User: The target is coenzyme F420 hydrogenase subunit delta (frhD) from Methanocaldococcus jannaschii.

Target sequence: MNETMKAEIESQDDELFDLTPSYLKKEIMVLACGNILFADDGFSVHVIEKLNKILTDKEKQKIALVDAGAGAPQQVLTLIDENSKTKKIIVVDVIDWGIKPGEIKIIEKDELPNPKYHRLDSHDWPLAPLLREVAEKYNIEVKVVGCQAKYISEPDVYIGLSEEVEKAVDKAVEIILRELRGD

Starting antibody Fv, with heavy (HC) and light (LC) chains each numbered sequentially: VH: QVQLVQSGAEVKKPGASVKVSCKASGYTFTGYYMHWVRQAPGQGLEWMGDINPRSGGTNYDEKFQGRVTMTRDTSISTAYMELSRLRSDDTAVYYCARGYYRLWSGYMDVWGQGTTVTVSS VL: DIQMTQSPSFLSASVGDRVTITCRASQGISSYLAWYQQKPEKAPKRLIYAASSLQSGVPSRFSGSGSGTEFTLTISSLQPEDFATYYCQQWNSYPRTFGQGTKLEIK

Co-folded model of the target and the binder:
């Protein structure tokens, strides 16, 4: 387990000491989606692991690196409210859009599915319309950094990225660093 | 390898209920939305609703609200759709379909074989 | 609800023809449109997600285009196995809605 990354992320589950997760106390969230156990599905985890090593301690005061795993990105987003410090969310994930493996596509807030006809009291929202709804309600900037997967091994466990997707990790880190540092 | 296997055909009287099952295999069941879509004889596809198997949360088309219940049992990777107060115009093939992962969950990538439900006097 | 209208509802064509099916949304759906193929007594099969993104394993003679409210599925050289009913579906908003279908038959 990456101890530094766990320290940055663990507060989302810390119910005993502070009901506000620490990632909501920071202005920028980098939200990693995916499961490291399923080949290219681990792309986002590798991205945030590299960001964790590159970002300074001062930058990490403003930037939360959140590993949502395979199953929790909606839970992360539903905790955002008017008291949260979040100003920008960068989502990192793999895509299957039929483009060349390892190719990165950037998706902006206005390109996400429109939540207009979702009922507010619907039980669960799909991730993309939820992301857009939360972002519009609280005036949060959004960018999705998606990498075209070559191979996702689910249900078989395979730890490791394809060559194409592994090369894309550094490119995604560069893109995200520009966003984080105001380029 | 990814499969959705549905329960067998049902014949029901008006006013009864039907519960269709959909057993998933070949993937992590709780990681993907499950949709239910029906098709009346000679007609097009009609979305009924979906369920997030992790939380059990559902979204129903308004026309089925009050008559449909979608559930799941995560211990056996199985989704269920129950439709009550059946009418003859509920005669259709009922499909389960897996939503694509994460941001693309509204797109259906794997479909079950279908379950024919016949509602007749 | 977003209404999806396909044209034509029925199309007769020969092997080798170029075929175009259109789908119109009652309001903007960006690129959140999928195309499915359904053969008689079979479940639908995925073809295209996100308007123009070809699903893995789908022959390259299938292509999609469009954004906003107007979308097109094209089969560049029709093959015998392509005779089926085609549906568009928007996944921009709840409820998910399908077009009424386009039945493609051999001439």
């Amino acid at each position: 387990m990456n101890e530094t990354m766990k320290a940055e992320i663990e507060s989302q589950d810390d119910e005993l000491f502070d009901l506000t997760p620490s990632y909501l106390k920071k202005e920028i969230m980098v939200l990693a989606c995916g499961n490291i156990l399923f080949a290219d599905d681990g792309f986002s985890v590798h991205v945030i692991e590299k960001l964790n090593k590159i970002l300074t301690d001062k930058e990490k005061q403003k930037i939360a690196l959140v590993d949502a795993g395979a199953g929790a990105p909606q839970q992360v987003l539903t905790l955002i409210d008017e008291n949260s410090k979040t100003k920008k969310i960068i989502v990192v994930d793999v895509i299957d859009w039929g483009i060349k493996p390892g190719e990165i596509k950037i998706i902006e807030k206005d390109e996400l599915p429109n939540p207009k006809y979702h009922r507010l009291d619907s039980h669960d929202w799909p991730l993309a319309p939820l992301l857009r709804e939360v972002a519009e309600k609280y005036n949060i900037e959004v960018k999705v950094v998606g990498c075209q997967a070559k191979y996702i091994s689910e249900p078989d466990v395979y730890i490791g990225l394809s060559e194409e997707v592994e090369k894309a990790v550094d490119k995604a880190v560069e893109i995200i660093l520009r966003e984080l540092r105001g380029d | 390898q990814v499969q959705l296997v549905q329960s067998g055909a049902e014949v029901k009287k008006p006013g009864a209920s039907v519960k269709v099952s959909c057993k998933a295999s070949g993937y992590t069941f709780t990681g993907y939305y499950m949709h239910w879509v029906r098709q009346a004889p000679g007609q097009g596809l009609e979305w009924m609703g979906d369920i997030n198997p992790r939380s059990g949360g559902t979204n129903y088309d308004e026309k089925f609200q009050g008559r449909v219940t979608m559930t799941r049992d995560t211990s056996i990777s199985t989704a269920y759709m129950e439709l009550s107060r059946l009418r003859s115009d509920d005669t259709a093939v009922y499909y389960c379909a897996r939503g694509y992962y994460r941001l693309w969950s509204g797109y259906m990538d794997v479909w079950g074989q279908g379950t024919t439900v016949t509602v007749s006097s | 609800d977003i209404q999806m209208t396909q044209s034509p509802s029925f199309l007769s064509a020969s092997v080798g023809d170029r075929v175009t099916i259109t789908c119109r949304a009652s309001q903007g759906i960006s690129s959140y449109l999928a195309w499915y193929q359904q053969k008689p007594e079979k479940a639908p099969k995925r073809l295209i997600y996100a308007a123009s993104s070809l699903q893995s394993g789908v022959p390259s003679r299938f292509s999609g285009s469009g954004s906003g409210t107007e979308f097109t599925l094209t089969i560049s050289s029709l093959q015998p196995e392509d005779f089926a009913t085609y549906y568009c579906q928007q996944w921009n908003s709840y409820p998910r809605t399908f077009g009424q279908g386009t039945k493609l038959e051999i001439k």

Expert: All structures and outcomes here are computed predictions, not measurements, and real binding may differ.

User: Are LC Y94W and LC R96Y predicted to make the binder engage the target more strongly?

Expert: Yes, far more strongly. The starting Fv has no reliable placement, but this CDR-L3 mutant does, with LC W94 against target H118 and P126. LC Y96 makes no consistent contact, and neither mutation can be credited alone. This becomes the current lead.

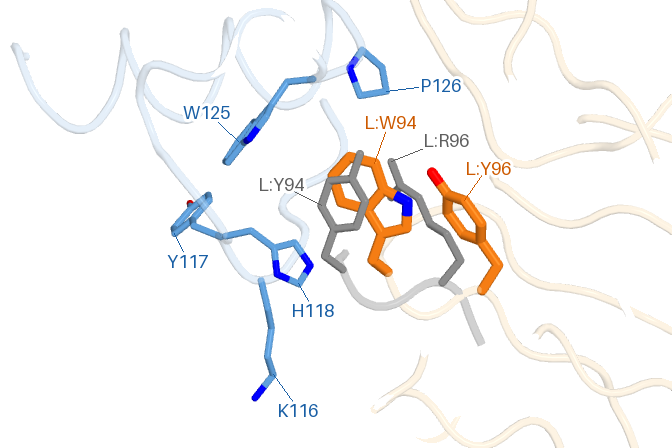
LC Y94W and R96Y near target H118 and P126, with old side chains gray, new ones orange and target residues blue. Only one of the repeated predictions is pictured each time, with dashes for its possible hydrogen bonds; the discussion ignores those that don't recur across predictions.

User: With HC N52K, LC Y32E and LC N92I, is predicted binding stronger or weaker?

Expert: Much weaker, with no dependable docking. In the current lead, HC N52 hydrogen-bonds to target D124, LC Y32 rests on target W97, L112 and P113, and LC N92 only grazes the surface. LC Y32 also bonds to target E111's backbone, so glutamate plausibly sacrifices packing while bringing like charges together.

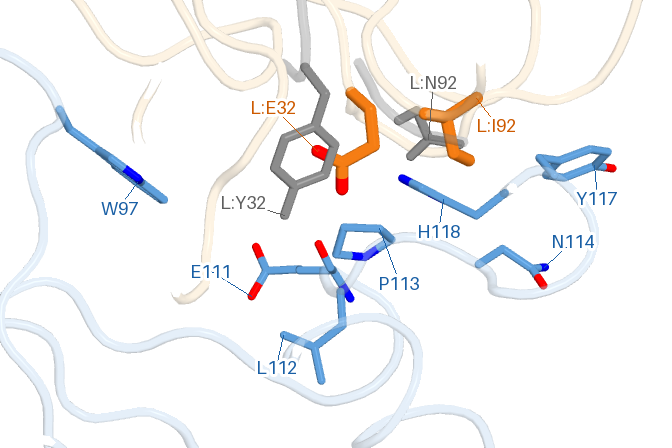
LC Y32E and N92I near target W97, E111 and N114.

User: Do HC G31Y, LC S31K and LC W94Y strengthen the modelled hold?

Expert: Yes, and all are carried forward. HC Y31 in CDR-H1 hydrogen-bonds to target N35, where glycine made no stable contact. The restored LC Y94 lies on target W125 and P126, so tryptophan is not essential there. LC position 31 stays unengaged.

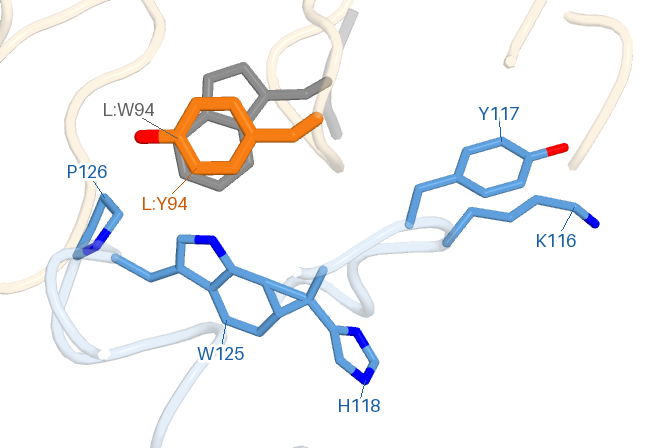
LC W94Y near target H118, W125 and P126.

User: How do HC S105M, LC K31S and LC S93D affect predicted binding strength?

Expert: It decreases sharply. HC M105 meets target P126 as serine did, LC S31 is unengaged, and LC D93 gains backbone bonds to target K116 and Y117. Elsewhere, HC R102 leaves target P73 and the bonds to target E154 rearrange. These contacts do not clearly explain the drop.

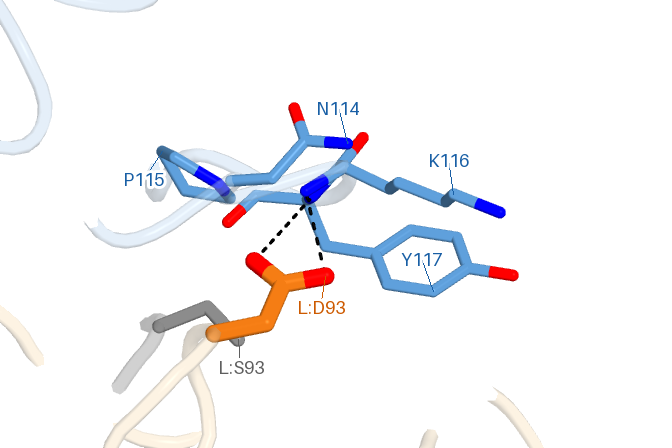
LC S93D beside target N114 through Y117.

User: Would HC Y27H, Y32Q and Y100K tighten or loosen the computed grip?

Expert: Loosen it greatly. These tyrosines only brush the target, yet without them the binder shifts and HC R102 loses its backbone bond to target L127. The rings may support the shapes of CDR-H1 and CDR-H3.

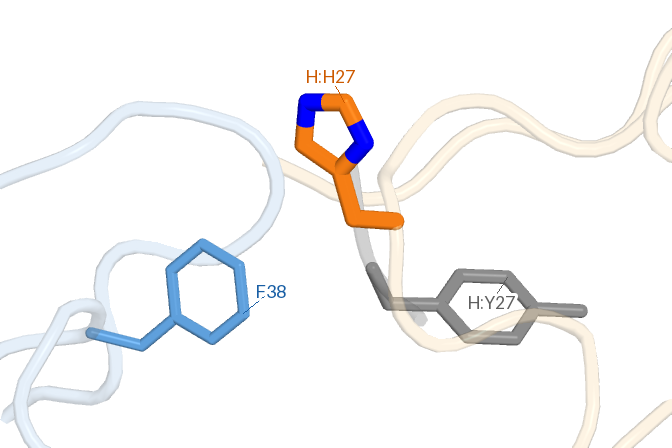
HC Y27H near target F38, with the old binder overlaid on the new pose.

User: Are HC R54Y, LC K31S and LC S93D expected to give stronger engagement?

Expert: Yes, and this becomes the current lead. In CDR-H2, HC Y54 trades a bond to target A70's backbone for packing against target A72. LC D93 settles against target N114 through K116, and LC S31 skims target W97. The same LC pair fared badly alongside HC S105M, suggesting that the methionine hurts, HC Y54 helps, or both.

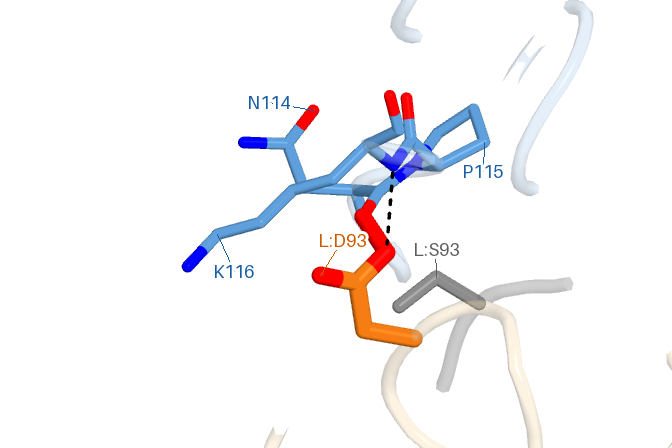
LC S93D beside target N114, P115 and K116.

User: Is the prediction stronger or weaker binding for HC T30H, N59I and L103W?

Expert: Weaker. HC H30 loses a faint contact with target G71, and HC I59 meets target R119. HC W103 keeps leucine's contacts and adds target V91, I95, L131 and V144, but its neighbors HC R102 and W104 lose packing. The larger ring may displace them, so added contacts need not mean improvement.

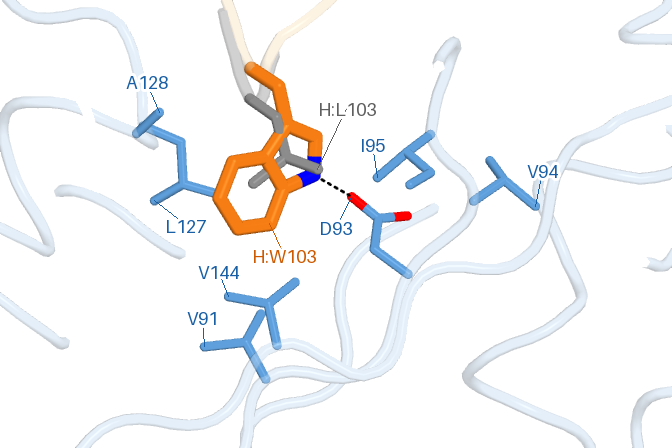
HC L103W among target V91, D93, I95 and L127.

User: Do HC N59W, HC Y100H, HC W104Y and LC Y32W strengthen the predicted hold?

Expert: No, it gets much weaker. HC Y104 lacks tryptophan's contact with target I95, and LC W32 loses tyrosine's bond to target E111's backbone. HC H100 bonds to target D96's backbone, while HC W59 remains marginal. The binder shifts and HC T28 loses its bonds to target E154, suggesting that these aromatics are not freely interchangeable.

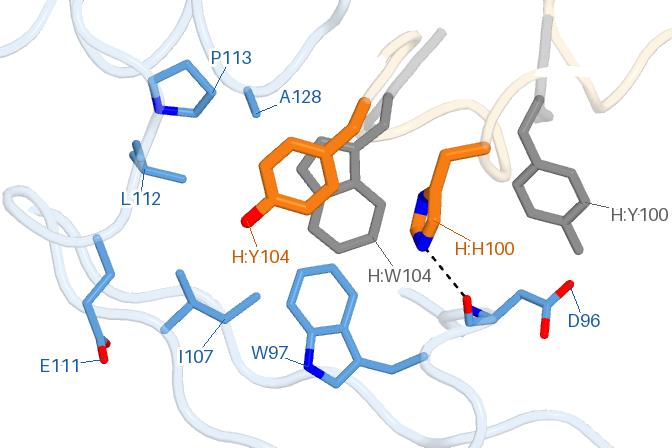
HC W104Y and Y100H near target D96, W97 and I107.

User: What is the computed impact of HC Y33W, HC N52Y, HC Y54R and LC D93S?

Expert: Predicted binding increases slightly, making this the current lead. HC W33 replaces tyrosine's backbone bonds with packing across target D124, W125 and P126, which may suit a broad ring. HC Y52 and R54 make only glancing contact, while LC S93 gives up packing and bonds to target N114's backbone.

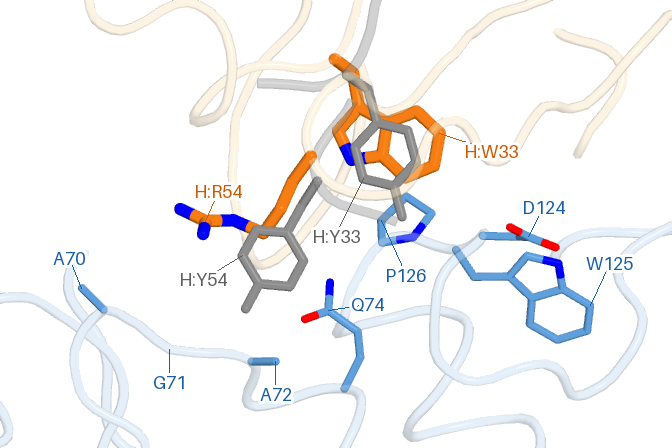
HC Y33W and Y54R near target A70, G71, W125 and P126.

User: Would HC R54V, HC T58Y and LC Y32L tighten or loosen the modelled grip?

Expert: Loosen it. HC V54 falls out of contact and HC Y58 gains target H123. LC L32 loses target W97, L112 and the E111 backbone bond, again suggesting that tyrosine's ring and hydroxyl both matter in CDR-L1.

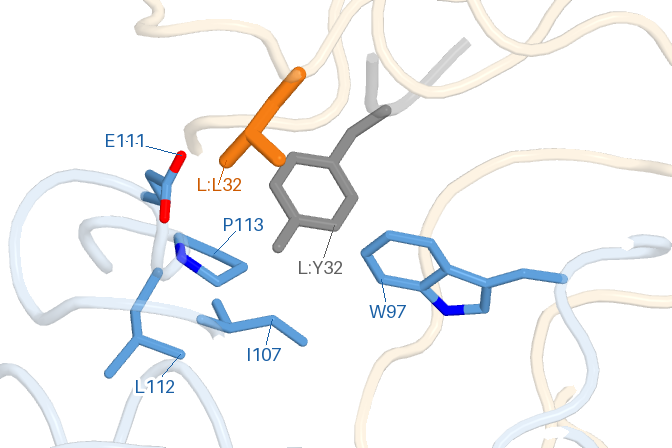
LC Y32L near target W97, E111, L112 and P113.

User: Will HC Y52N, M108F and V110Y give stronger predicted engagement?

Expert: No, about the same, so the current lead stays. HC N52 regains its bond to target D124 without evident benefit. HC positions 108 and 110 in CDR-H3 have no lasting target contact before or after.

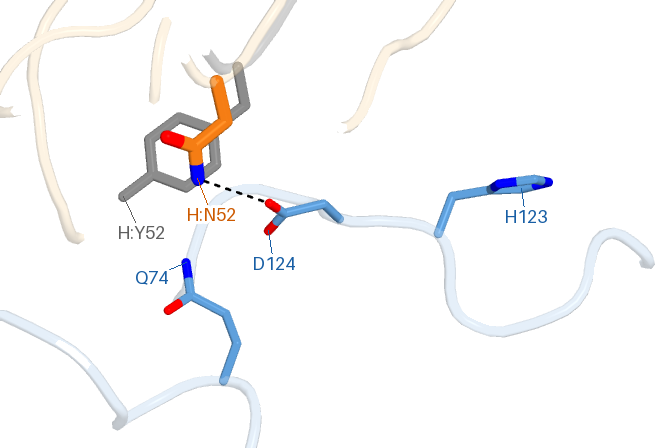
HC Y52N near target Q74 and D124.

User: Is computed binding stronger or weaker with HC W33F, HC R54E, HC R102W, LC Y49W and LC S53H?

Expert: Far weaker, and the mutant has no credible placement. In the current lead, HC R102 forms salt bridges with target D41 and D93, which tryptophan cannot replace. That is a plausible cause, but the mutations also alter HC W33's packing surface and the LC Y49 and S53 side chains that bond to target D96 and W97.

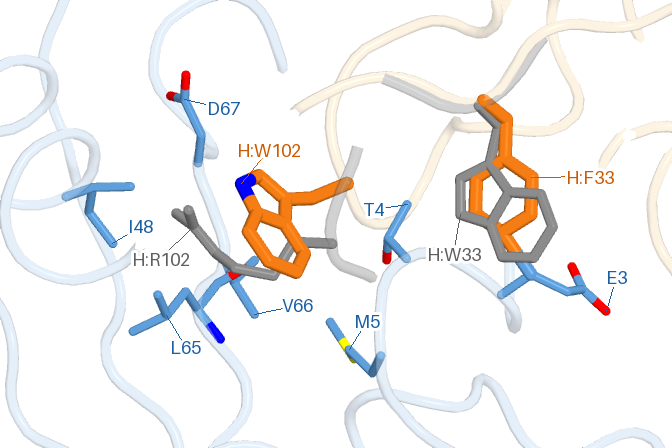
HC R102W and W33F near target E3, M5 and L65, with the old binder overlaid on the new pose.

User: Do HC Y52N, D61A, M108F and V110Y, plus LC S93T, strengthen the predicted hold?

Expert: Yes, slightly, and this becomes the current lead. LC T93 keeps serine's bond to target N114's backbone and adds packing there, perhaps through its methyl group. None of the mutated HC residues contacts the target consistently. Only LC S93T and the framework mutation HC D61A separate this from the earlier neutral mutant.

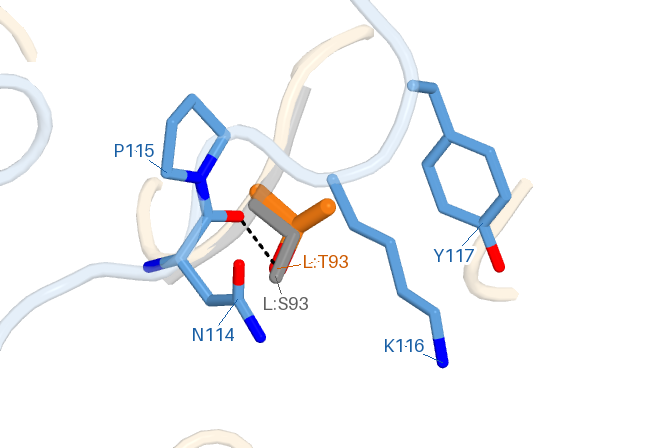
LC S93T beside target N114 and P115.

User: How do HC T28I and A61D affect modelled binding strength?

Expert: It is essentially unaffected, and neither is kept. HC I28 loses threonine's side-chain bond to target E154 but retains the backbone bond and adds packing against target F38 and P155, possibly an even trade. HC position 61 remains out of contact.

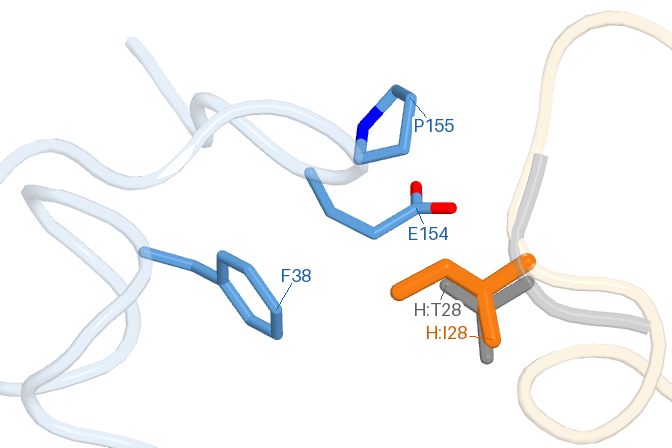
HC T28I near target F38, E154 and P155.

User: Would HC Y32R and G57K tighten or loosen the expected grip?

Expert: Loosen it slightly. HC R32 loses tyrosine's hydrogen bond to target E154. Where glycine brushed target D124, HC K57 brings a positive charge close to target R119, which probably repels it.

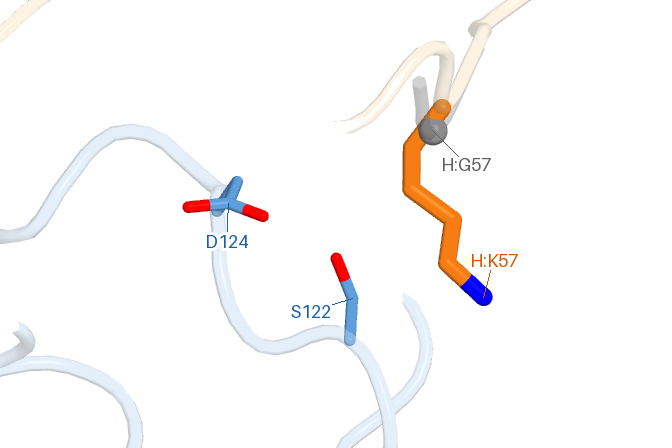
HC G57K near target S122 and D124.

User: Is HC S55Y predicted to make the binder engage more strongly?

Expert: No, about as strongly, so serine stays. Tyrosine exchanges a hydrogen bond to target D124 for bonds to target Q75 and the G71 backbone, while HC R54 loses its own bond to that backbone. The gains and losses appear to cancel.

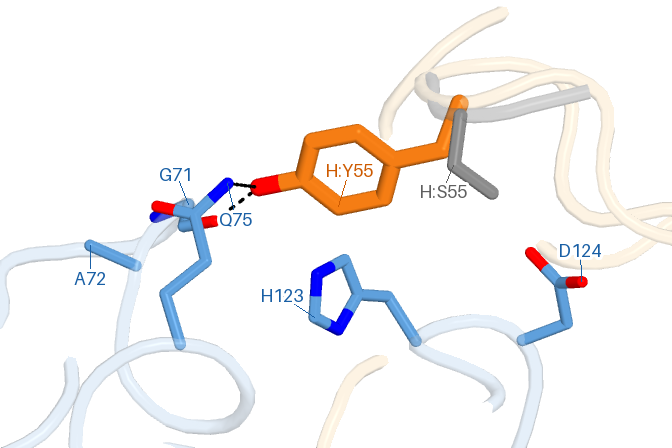
HC S55Y near target G71, Q75 and D124.

User: Which design is best overall, and what does this target want?

Expert: The current lead is best, with far stronger predicted binding than the start. It carries HC G31Y, Y33W, D61A, M108F and V110Y, plus LC S93T and R96Y.

Final sequence: VH: QVQLVQSGAEVKKPGASVKVSCKASGYTFTYYWMHWVRQAPGQGLEWMGDINPRSGGTNYAEKFQGRVTMTRDTSISTAYMELSRLRSDDTAVYYCARGYYRLWSGYFDYWGQGTTVTVSS VL: DIQMTQSPSFLSASVGDRVTITCRASQGISSYLAWYQQKPEKAPKRLIYAASSLQSGVPSRFSGSGSGTEFTLTISSLQPEDFATYYCQQWNTYPYTFGQGTKLEIK

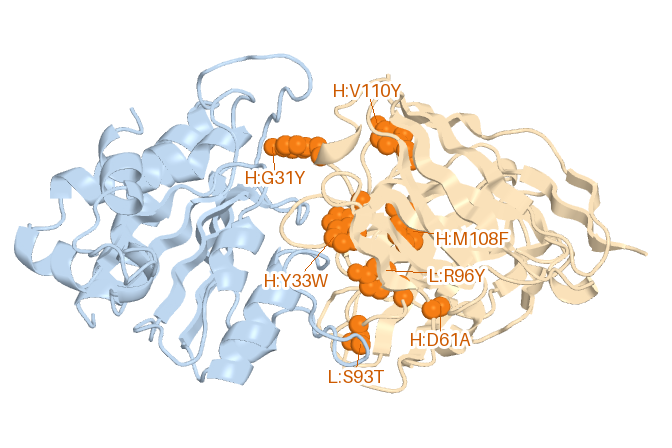
The final complex, with the target pale blue, the binder pale orange and changed side chains as orange spheres.

The predictions favor a CDR-H3 that combines charge with hydrophobic packing: arginine at HC 102 for target D41 and D93, leucine at HC 103 against target L127 and A128, and tryptophan at HC 104 on target I95, W97 and I107. Tyrosines at HC 100, LC 32 and LC 49 add packing and hydrogen bonds around target D96 and W97.

Around that core, they favor aromatics at HC 33 and LC 94 for target P126, tyrosines at HC 31 and 32 for target F38, D41 and E154, and threonine at LC 93 for target N114. HC 28 and 55 tolerate the larger residues tried.

They disfavor replacing HC R102, HC Y100 or LC Y32, enlarging HC 103 or 105, and placing positive charge near target R119, although each warning comes from mutants carrying several changes.